# Single replacements in a minibinder against SpoVG

The target is the putative septation protein SpoVG, from the Terrabacteria group.

Target sequence: MEVTDVRVRLVESDSRLRAIVTITFDNSFVVHDIRVIEGENGIFVAMPSKKMPNGGFRDVAHPIHSDMRKVMEDAVIAAYQKTLEEA

Starting binder: MSLNQLIEYLVVGPTFSAVQGYLDENFKGMSPEAKKEFIKELAREFFRYVDKNSSKKEAREFKISFKQSVYEYLLYNGVSKKEAKALVKELN

In silico complex, binder last:
């Protein structure tokens, strides 16, 4: 399963949200609403989430293996950094 | 990933990937019993943090999200539903 496209929308705001990202896998499956967030120790990638009826949040799309998580996060961060350089 | 970075992820909202990354990194070389104790200690540190730094409602929601992520992590790593539920029930 390969990342075949990453689209980055930069967010200009006072919040920690830096970008909203869409990933396409194998030219066949898309995940929207991935977020790039500025933390105290650098940026990180948050998966789309939904509030549960009993409270709290649950990721609605996410990798289930660490290798896939690294592939996704590296692709998102690289696309984000490239977008910043071109802006 | 540091514990402080994990806590930052967990209070932003969606947390499974952060929990997975932190546990996978720290579990190398641990026995099953050591892994259980590590999860329990992580939960205690996180719950203490959110109780101190969040409203009661927010802290409850962060704990629910953390428990859900730990539960799913255990299932994806071959722990039975019964055992995963039992461990998650012990987290305070």
């Amino acid at each position: 399963m390969e990342v075949t496209d990453v689209r980055v929308r930069l967010v200009e705001s006072d919040s920690r949200l830096r970008a909203i990202v869409t990933i396409t896998f194998d030219n066949s499956f898309v995940v929207h609403d991935i977020r790039v967030i500025e933390g105290e120790n650098g940026i990180f990638v948050a998966m789309p989430s939904k509030k549960m009826p009993n409270g709290g949040f649950r990721d609605v799309a996410h990798p289930i293996h660490s290798d896939m998580r690294k592939v996704m996060e590296d692709a998102v961060i690289a696309a984000y950094q490239k977008t910043l350089e071109e802006a | 990933m540091s514990l402080n970075q994990l806590i930052e992820y967990l209070v932003v909202g969606p947390t499974f990937s952060a929990v997975q990354g932190y546990l996978d990194e720290n579990f190398k070389g641990m026995s099953p019993e050591a892994k259980k104790e590590f999860i329990k200690e992580l939960a205690r540190e996180f719950f203490r943090y959110v109780d101190k730094n969040s409203s009661k409602k927010e802290a409850r929601e962060f704990k629910i999200s953390f428990k859900q992520s730990v539960y799913e992590y255990l299932l994806y790593n071959g722990v039975s539903k019964k055992e995963a539920k039992a461990l998650v029930k012990e987290l305070n």

All structures and outcomes here are computed predictions, with no experimental check behind them.

## S65Q

S65Q, in the binder's fourth helix, is predicted to weaken binding. Ser65 sits against target Phe57 and hydrogen-bonds to its backbone. The longer glutamine may not fit so close to the target, though the variant cannot be placed reliably enough to tell.

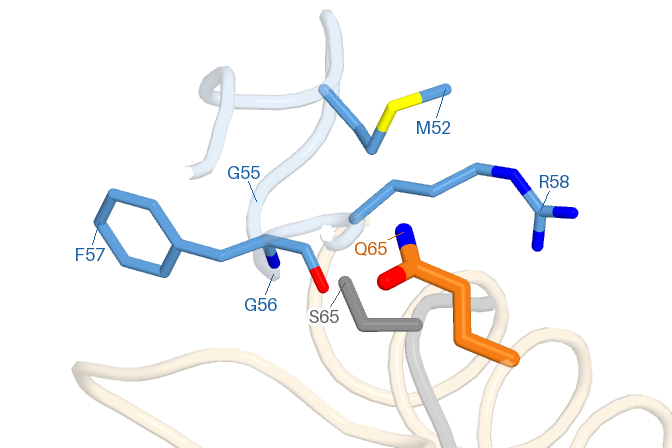
S65Q near target Gly56, Phe57 and Arg58, with the old side chain in gray, the new one in orange and target residues in blue. Only one of the repeated predictions is pictured each time, with dashes for its possible hydrogen bonds; the discussion ignores those that don't recur across predictions.

## P14Y

P14Y, in the loop after the binder's first helix, leaves predicted binding about the same. Pro14 touches target Ala46 and Met47, whereas tyrosine touches Phe44 and Ala46. Binder Thr15 loses its backbone hydrogen bond to target Asp59, which may offset the new aromatic contact. The parent keeps proline.

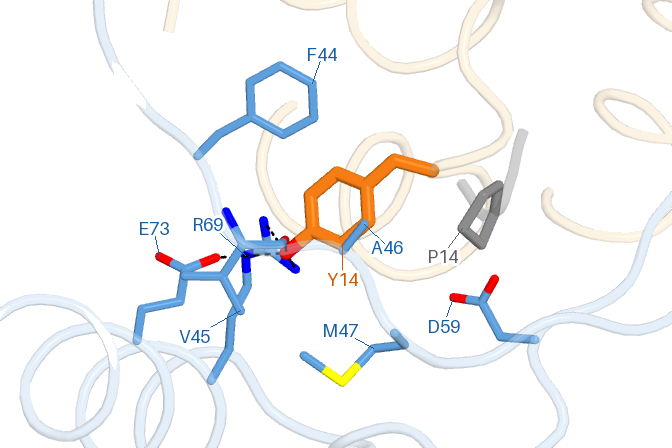
P14Y beside target Phe44, Ala46 and Met47.

## E72P

The E72P variant is predicted to bind worse. Glu72, in the fourth helix, forms a salt bridge with target Arg58. Proline removes the charge and tends to disrupt helices; with no dependable model of this complex, either could be responsible.

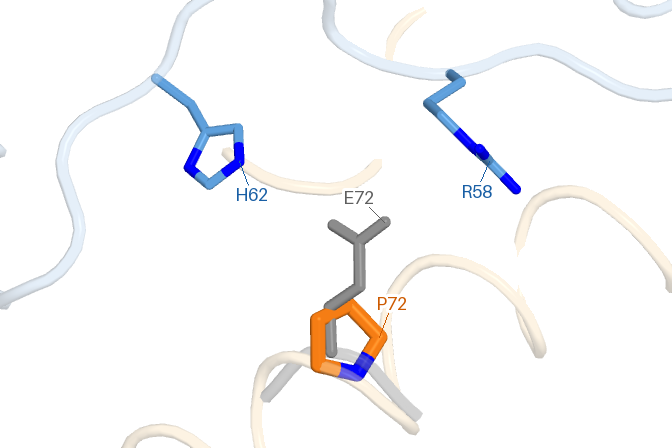
E72P with target Arg58 and His62.

## Q5N

Predicted binding is essentially unchanged by Q5N, in the first helix. Gln5 rests against target Asn41, and the shorter asparagine keeps that contact while adding a hydrogen bond. The bond may merely replace one with water, and the replacement is not kept.

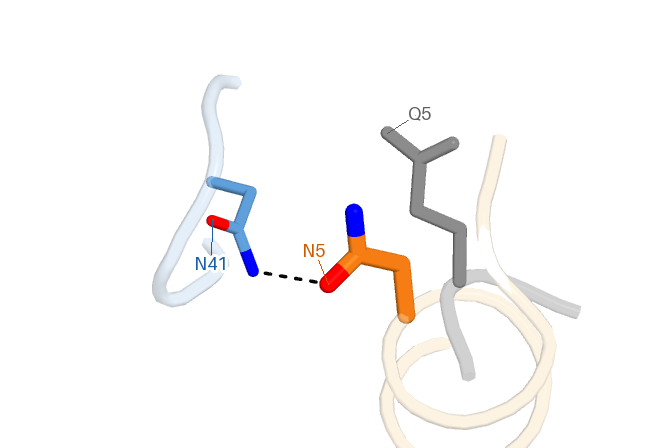
Q5N next to target Asn41.

## I64Q

I64Q is predicted to impair binding. From the fourth helix, Ile64 lies against target Asn54, Gly55 and Gly56. Glycines leave the backbone accessible, and a nonpolar side chain probably covers it better than an amide does. How the variant would dock is uncertain.

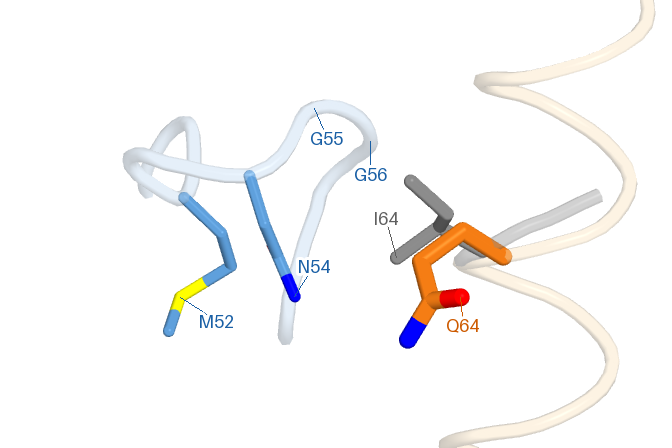
I64Q facing target Asn54, Gly55 and Gly56.

## Q68K

With Q68K, one helical turn along, the binder is predicted to bind worse. Gln68 contacts target Met52 and Arg58. Lysine would bring a positive charge near that arginine, so repulsion is plausible, although no trustworthy arrangement emerges to confirm it.

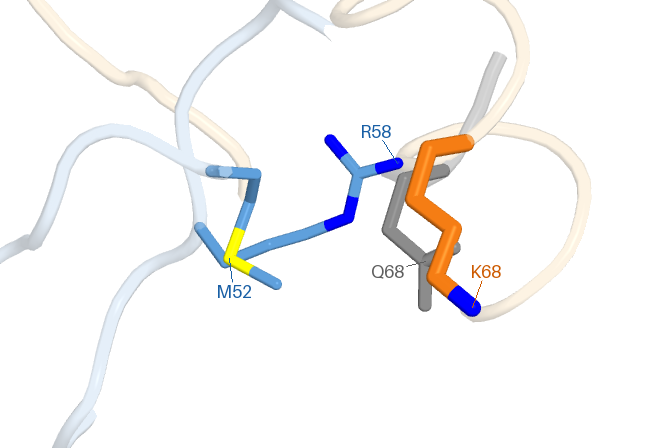
Q68K alongside target Met52 and Arg58.

## E61Q

E61Q makes no appreciable difference to predicted binding. Glu61, also in the fourth helix, forms a salt bridge with target Lys51 and touches Gly55 and Gly56. Neutral glutamine retains only the Gly55 contact, suggesting that this charge pair contributes little. The starting design remains the parent.

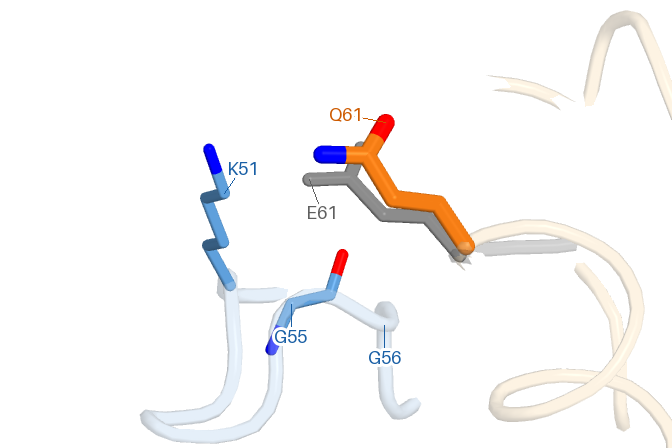
E61Q with target Lys51, Gly55 and Gly56.

## P14K

P14K is predicted to strengthen binding greatly, and this variant becomes the parent. In place of proline's contacts with target Ala46 and Met47, Lys14 lies against Phe57 and makes a backbone hydrogen bond to Ser49.

Other binder residues change partners too. Thr15 now touches target Ala46 and hydrogen-bonds to the Met47 backbone, giving up its own backbone bond to target Asp59. Binder Tyr9 gains a hydrogen bond to target Glu73, while binder Phe16 loses its packing against target Asp59 and His62.

Lysine forms no salt bridge here, so the benefit probably comes from the loop settling differently against the target. Removing proline's rigidity cannot be the whole explanation, since tyrosine does that without any gain.

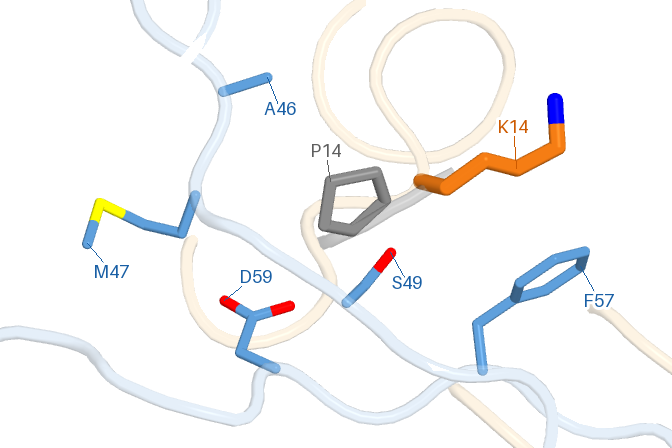
P14K among target Ala46, Met47, Ser49 and Phe57.

## S65F

S65F is predicted to bind far worse than the new parent. Phenylalanine reaches target Met52, Gly56 and Phe57, but cannot make serine's hydrogen bond to the Phe57 backbone. Binder Lys14 also loses its bond to target Ser49, binder Phe16 its contact with target Phe57, and binder Glu8 its salt bridge with target Arg16. Together with S65Q, this suggests that bulk here disturbs the wider interface.

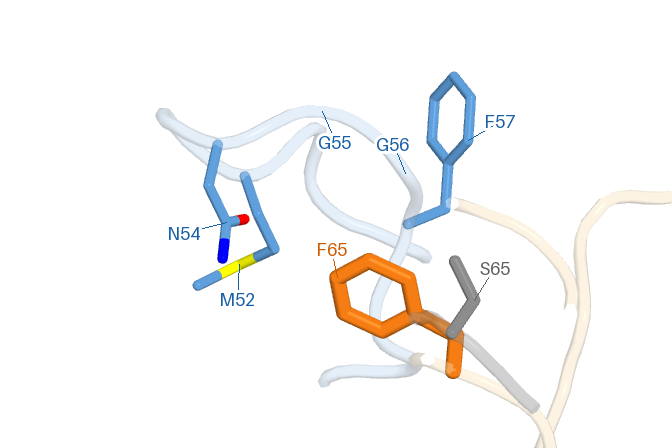
S65F against target Met52, Gly56 and Phe57.

## E8D

E8D, in the first helix, is predicted to improve binding and is carried forward alongside P14K. Glu8 pairs with target Arg16 but also sits near the like charge of target Glu40. Aspartate has neither interaction. It keeps the contacts with target Gly39, Glu40 and Phe44 and the bond to the Glu40 backbone, and adds hydrogen bonds to the backbone and side chain of Asn41. The shorter acid seems to match this target loop well enough to outweigh the lost salt bridge.

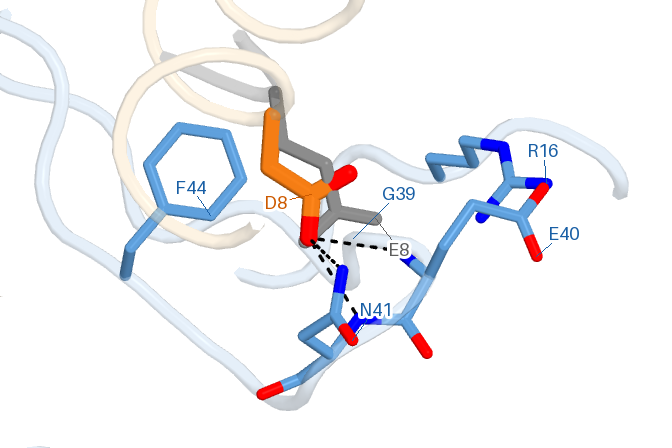
E8D with target Arg16, Glu40, Asn41 and Phe44.

## A18E

A18E, in the second helix, is predicted to weaken binding sharply. Ala18 only grazes target Arg69. Glutamate forms a salt bridge with that arginine but also comes close to target Glu73. Repulsion, or the cost of stripping water from the carboxylate, may exceed the value of the new pair.

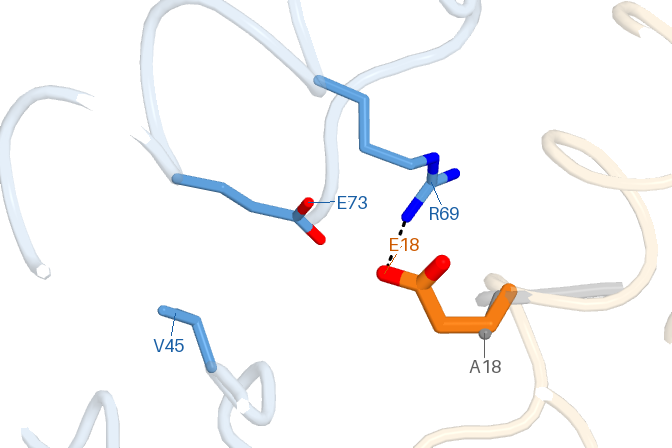
A18E near target Arg69 and Glu73.

## F16I

The F16I variant is predicted to bind much worse. In the parent, Phe16 at the start of the second helix meets target Phe57. Isoleucine loses that contact and shows only a backbone hydrogen bond to target Asp59. Both side chains are hydrophobic, so the ring's shape and reach are probably what count.

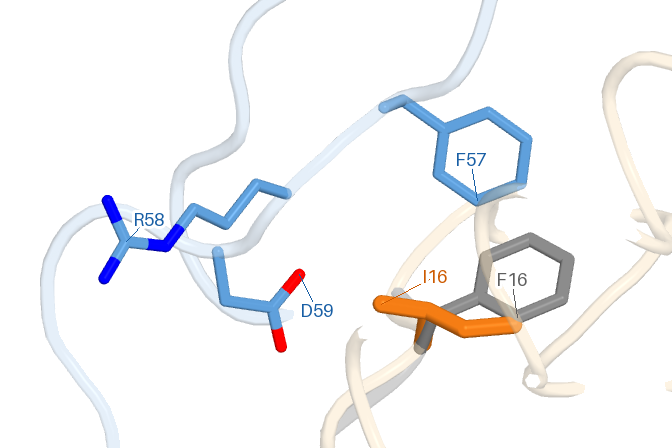
F16I beside target Phe57 and Asp59.

## I64R

I64R is predicted to impair binding severely. Arginine hydrogen-bonds to the backbone of target Asn54 but gives up isoleucine's close fit against Asn54 and Gly56, and binder Gln68 loses touch with target Met52. A polar bond appears to be a poor substitute for nonpolar coverage here.

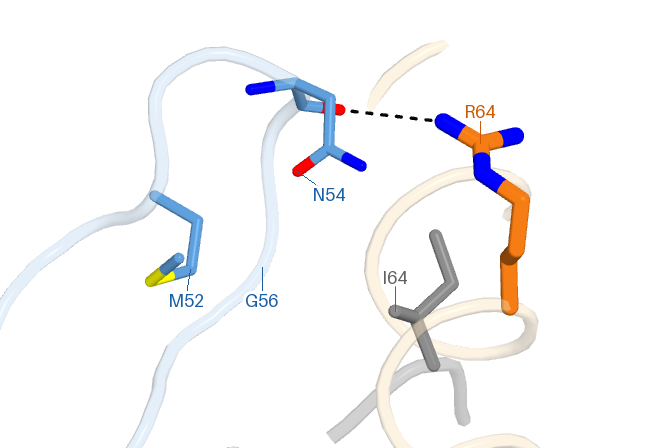
I64R with target Met52, Asn54 and Gly56.

## T15S

With T15S, in the binder's loop, predicted binding stays level. Serine preserves threonine's contact with target Ala46 and its hydrogen bonds to Asp59 and the Met47 backbone. Although some contacts shift elsewhere, the shared hydroxyl seems sufficient and the methyl dispensable. The parent retains Thr15.

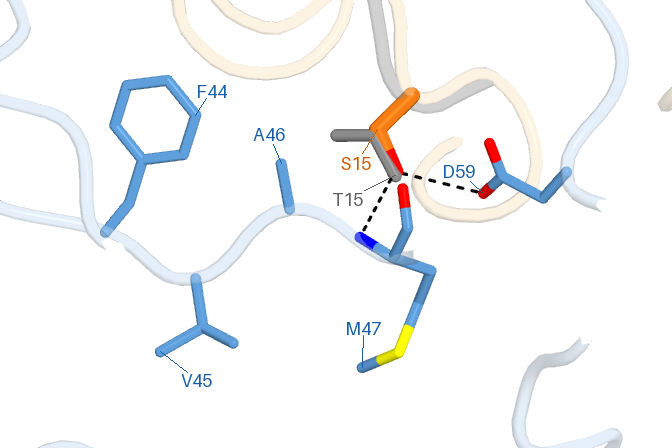
T15S near target Ala46, Met47 and Asp59.

## I64E

I64E is predicted to weaken binding greatly. The variant has no convincing bound position, so nothing can be said about what replaces isoleucine's contacts with target Asn54 and Gly56. Neutral, positive and negative polar replacements all fare worse here, which points to lost hydrophobic packing as the common cause.

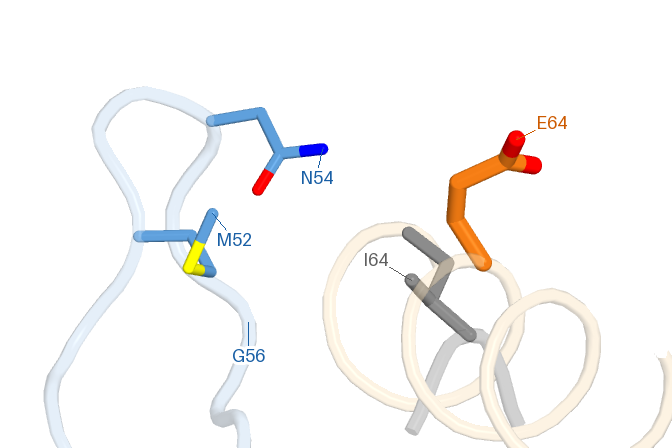
I64E facing target Met52, Asn54 and Gly56.

## E25D

E25D, in the second helix, is predicted to bind about as well as the parent and is not adopted. Glu25 hardly reaches target Ser66, while aspartate hydrogen-bonds to it. Competition from water may leave such a bond with little net value.

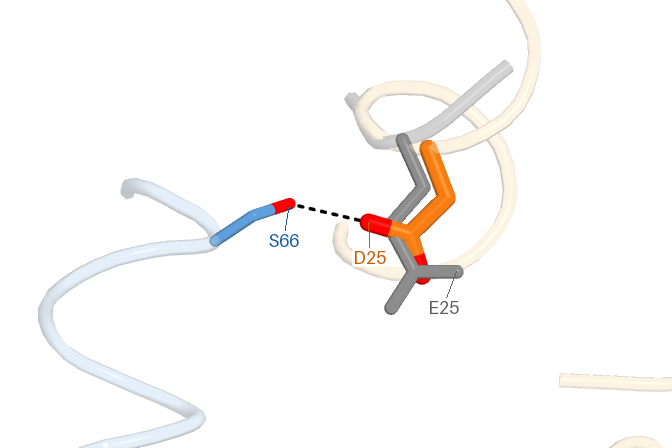
E25D next to target Ser66.

## S17K

S17K is predicted to impair binding substantially. Ser17, early in the second helix, hydrogen-bonds to target Asp59 and Arg69 through both its side chain and its backbone. Lysine keeps the backbone bonds and gains one to target His62, but loses the hydroxyl's bonds and brings positive charge near target Arg58. Binder Ile64, Gln68 and Tyr76 also lose contacts, so both size and charge may be at fault.

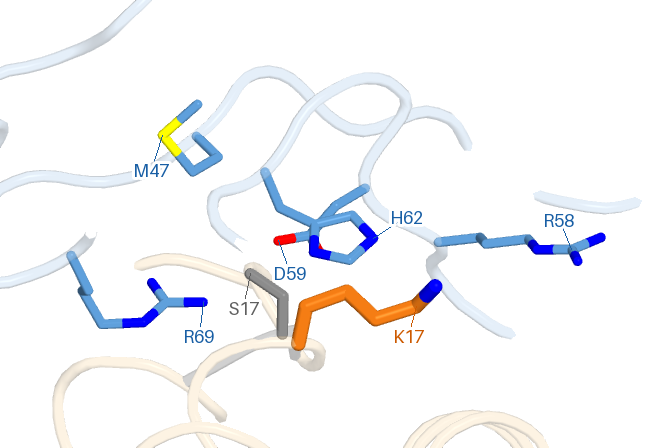
S17K among target Arg58, Asp59, His62 and Arg69.

## The resulting design

The best design carries P14K and E8D, and is predicted to bind far better than the starting binder.

Final sequence: MSLNQLIDYLVVGKTFSAVQGYLDENFKGMSPEAKKEFIKELAREFFRYVDKNSSKKEAREFKISFKQSVYEYLLYNGVSKKEAKALVKELN

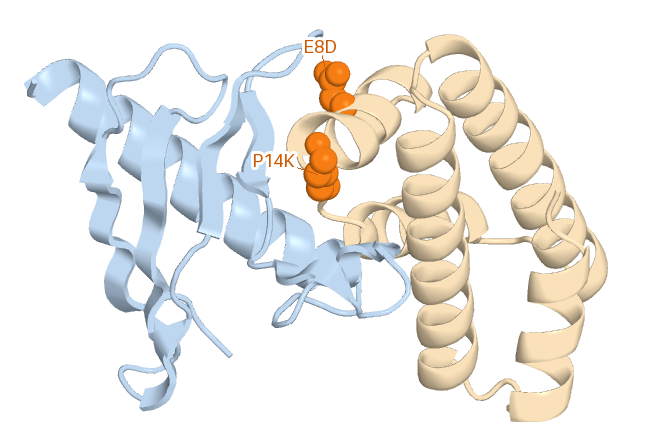
The whole final complex, with the target in pale blue, the binder in pale orange and the changed side chains, Asp8 and Lys14, as orange spheres.

## What SpoVG wants from a binder

In the binder's first two helices and their connecting loop, the predictions favor a short acid at position 8 for target Glu40 and Asn41, and lysine at 14 and an aromatic ring at 16 against target Phe57. Either threonine or serine serves at 15, while a small hydroxyl at 17 suits target Asp59 and Arg69.

In the fourth helix, they favor nonpolar isoleucine at 64 over target Asn54 and Gly56, serine at 65 for the Phe57 backbone, glutamine at 68 beside target Met52, and glutamate at 72 opposite target Arg58. The tested replacements at binder positions 5, 25 and 61 matter little.

The predictions argue against bulky residues at binder positions 17 and 65, polar ones at 64, an acid at 18, proline at 72, and lysine near target Arg58. An added hydrogen bond or salt bridge is no guarantee of better predicted binding, so weigh it against nearby charges and the packing it displaces.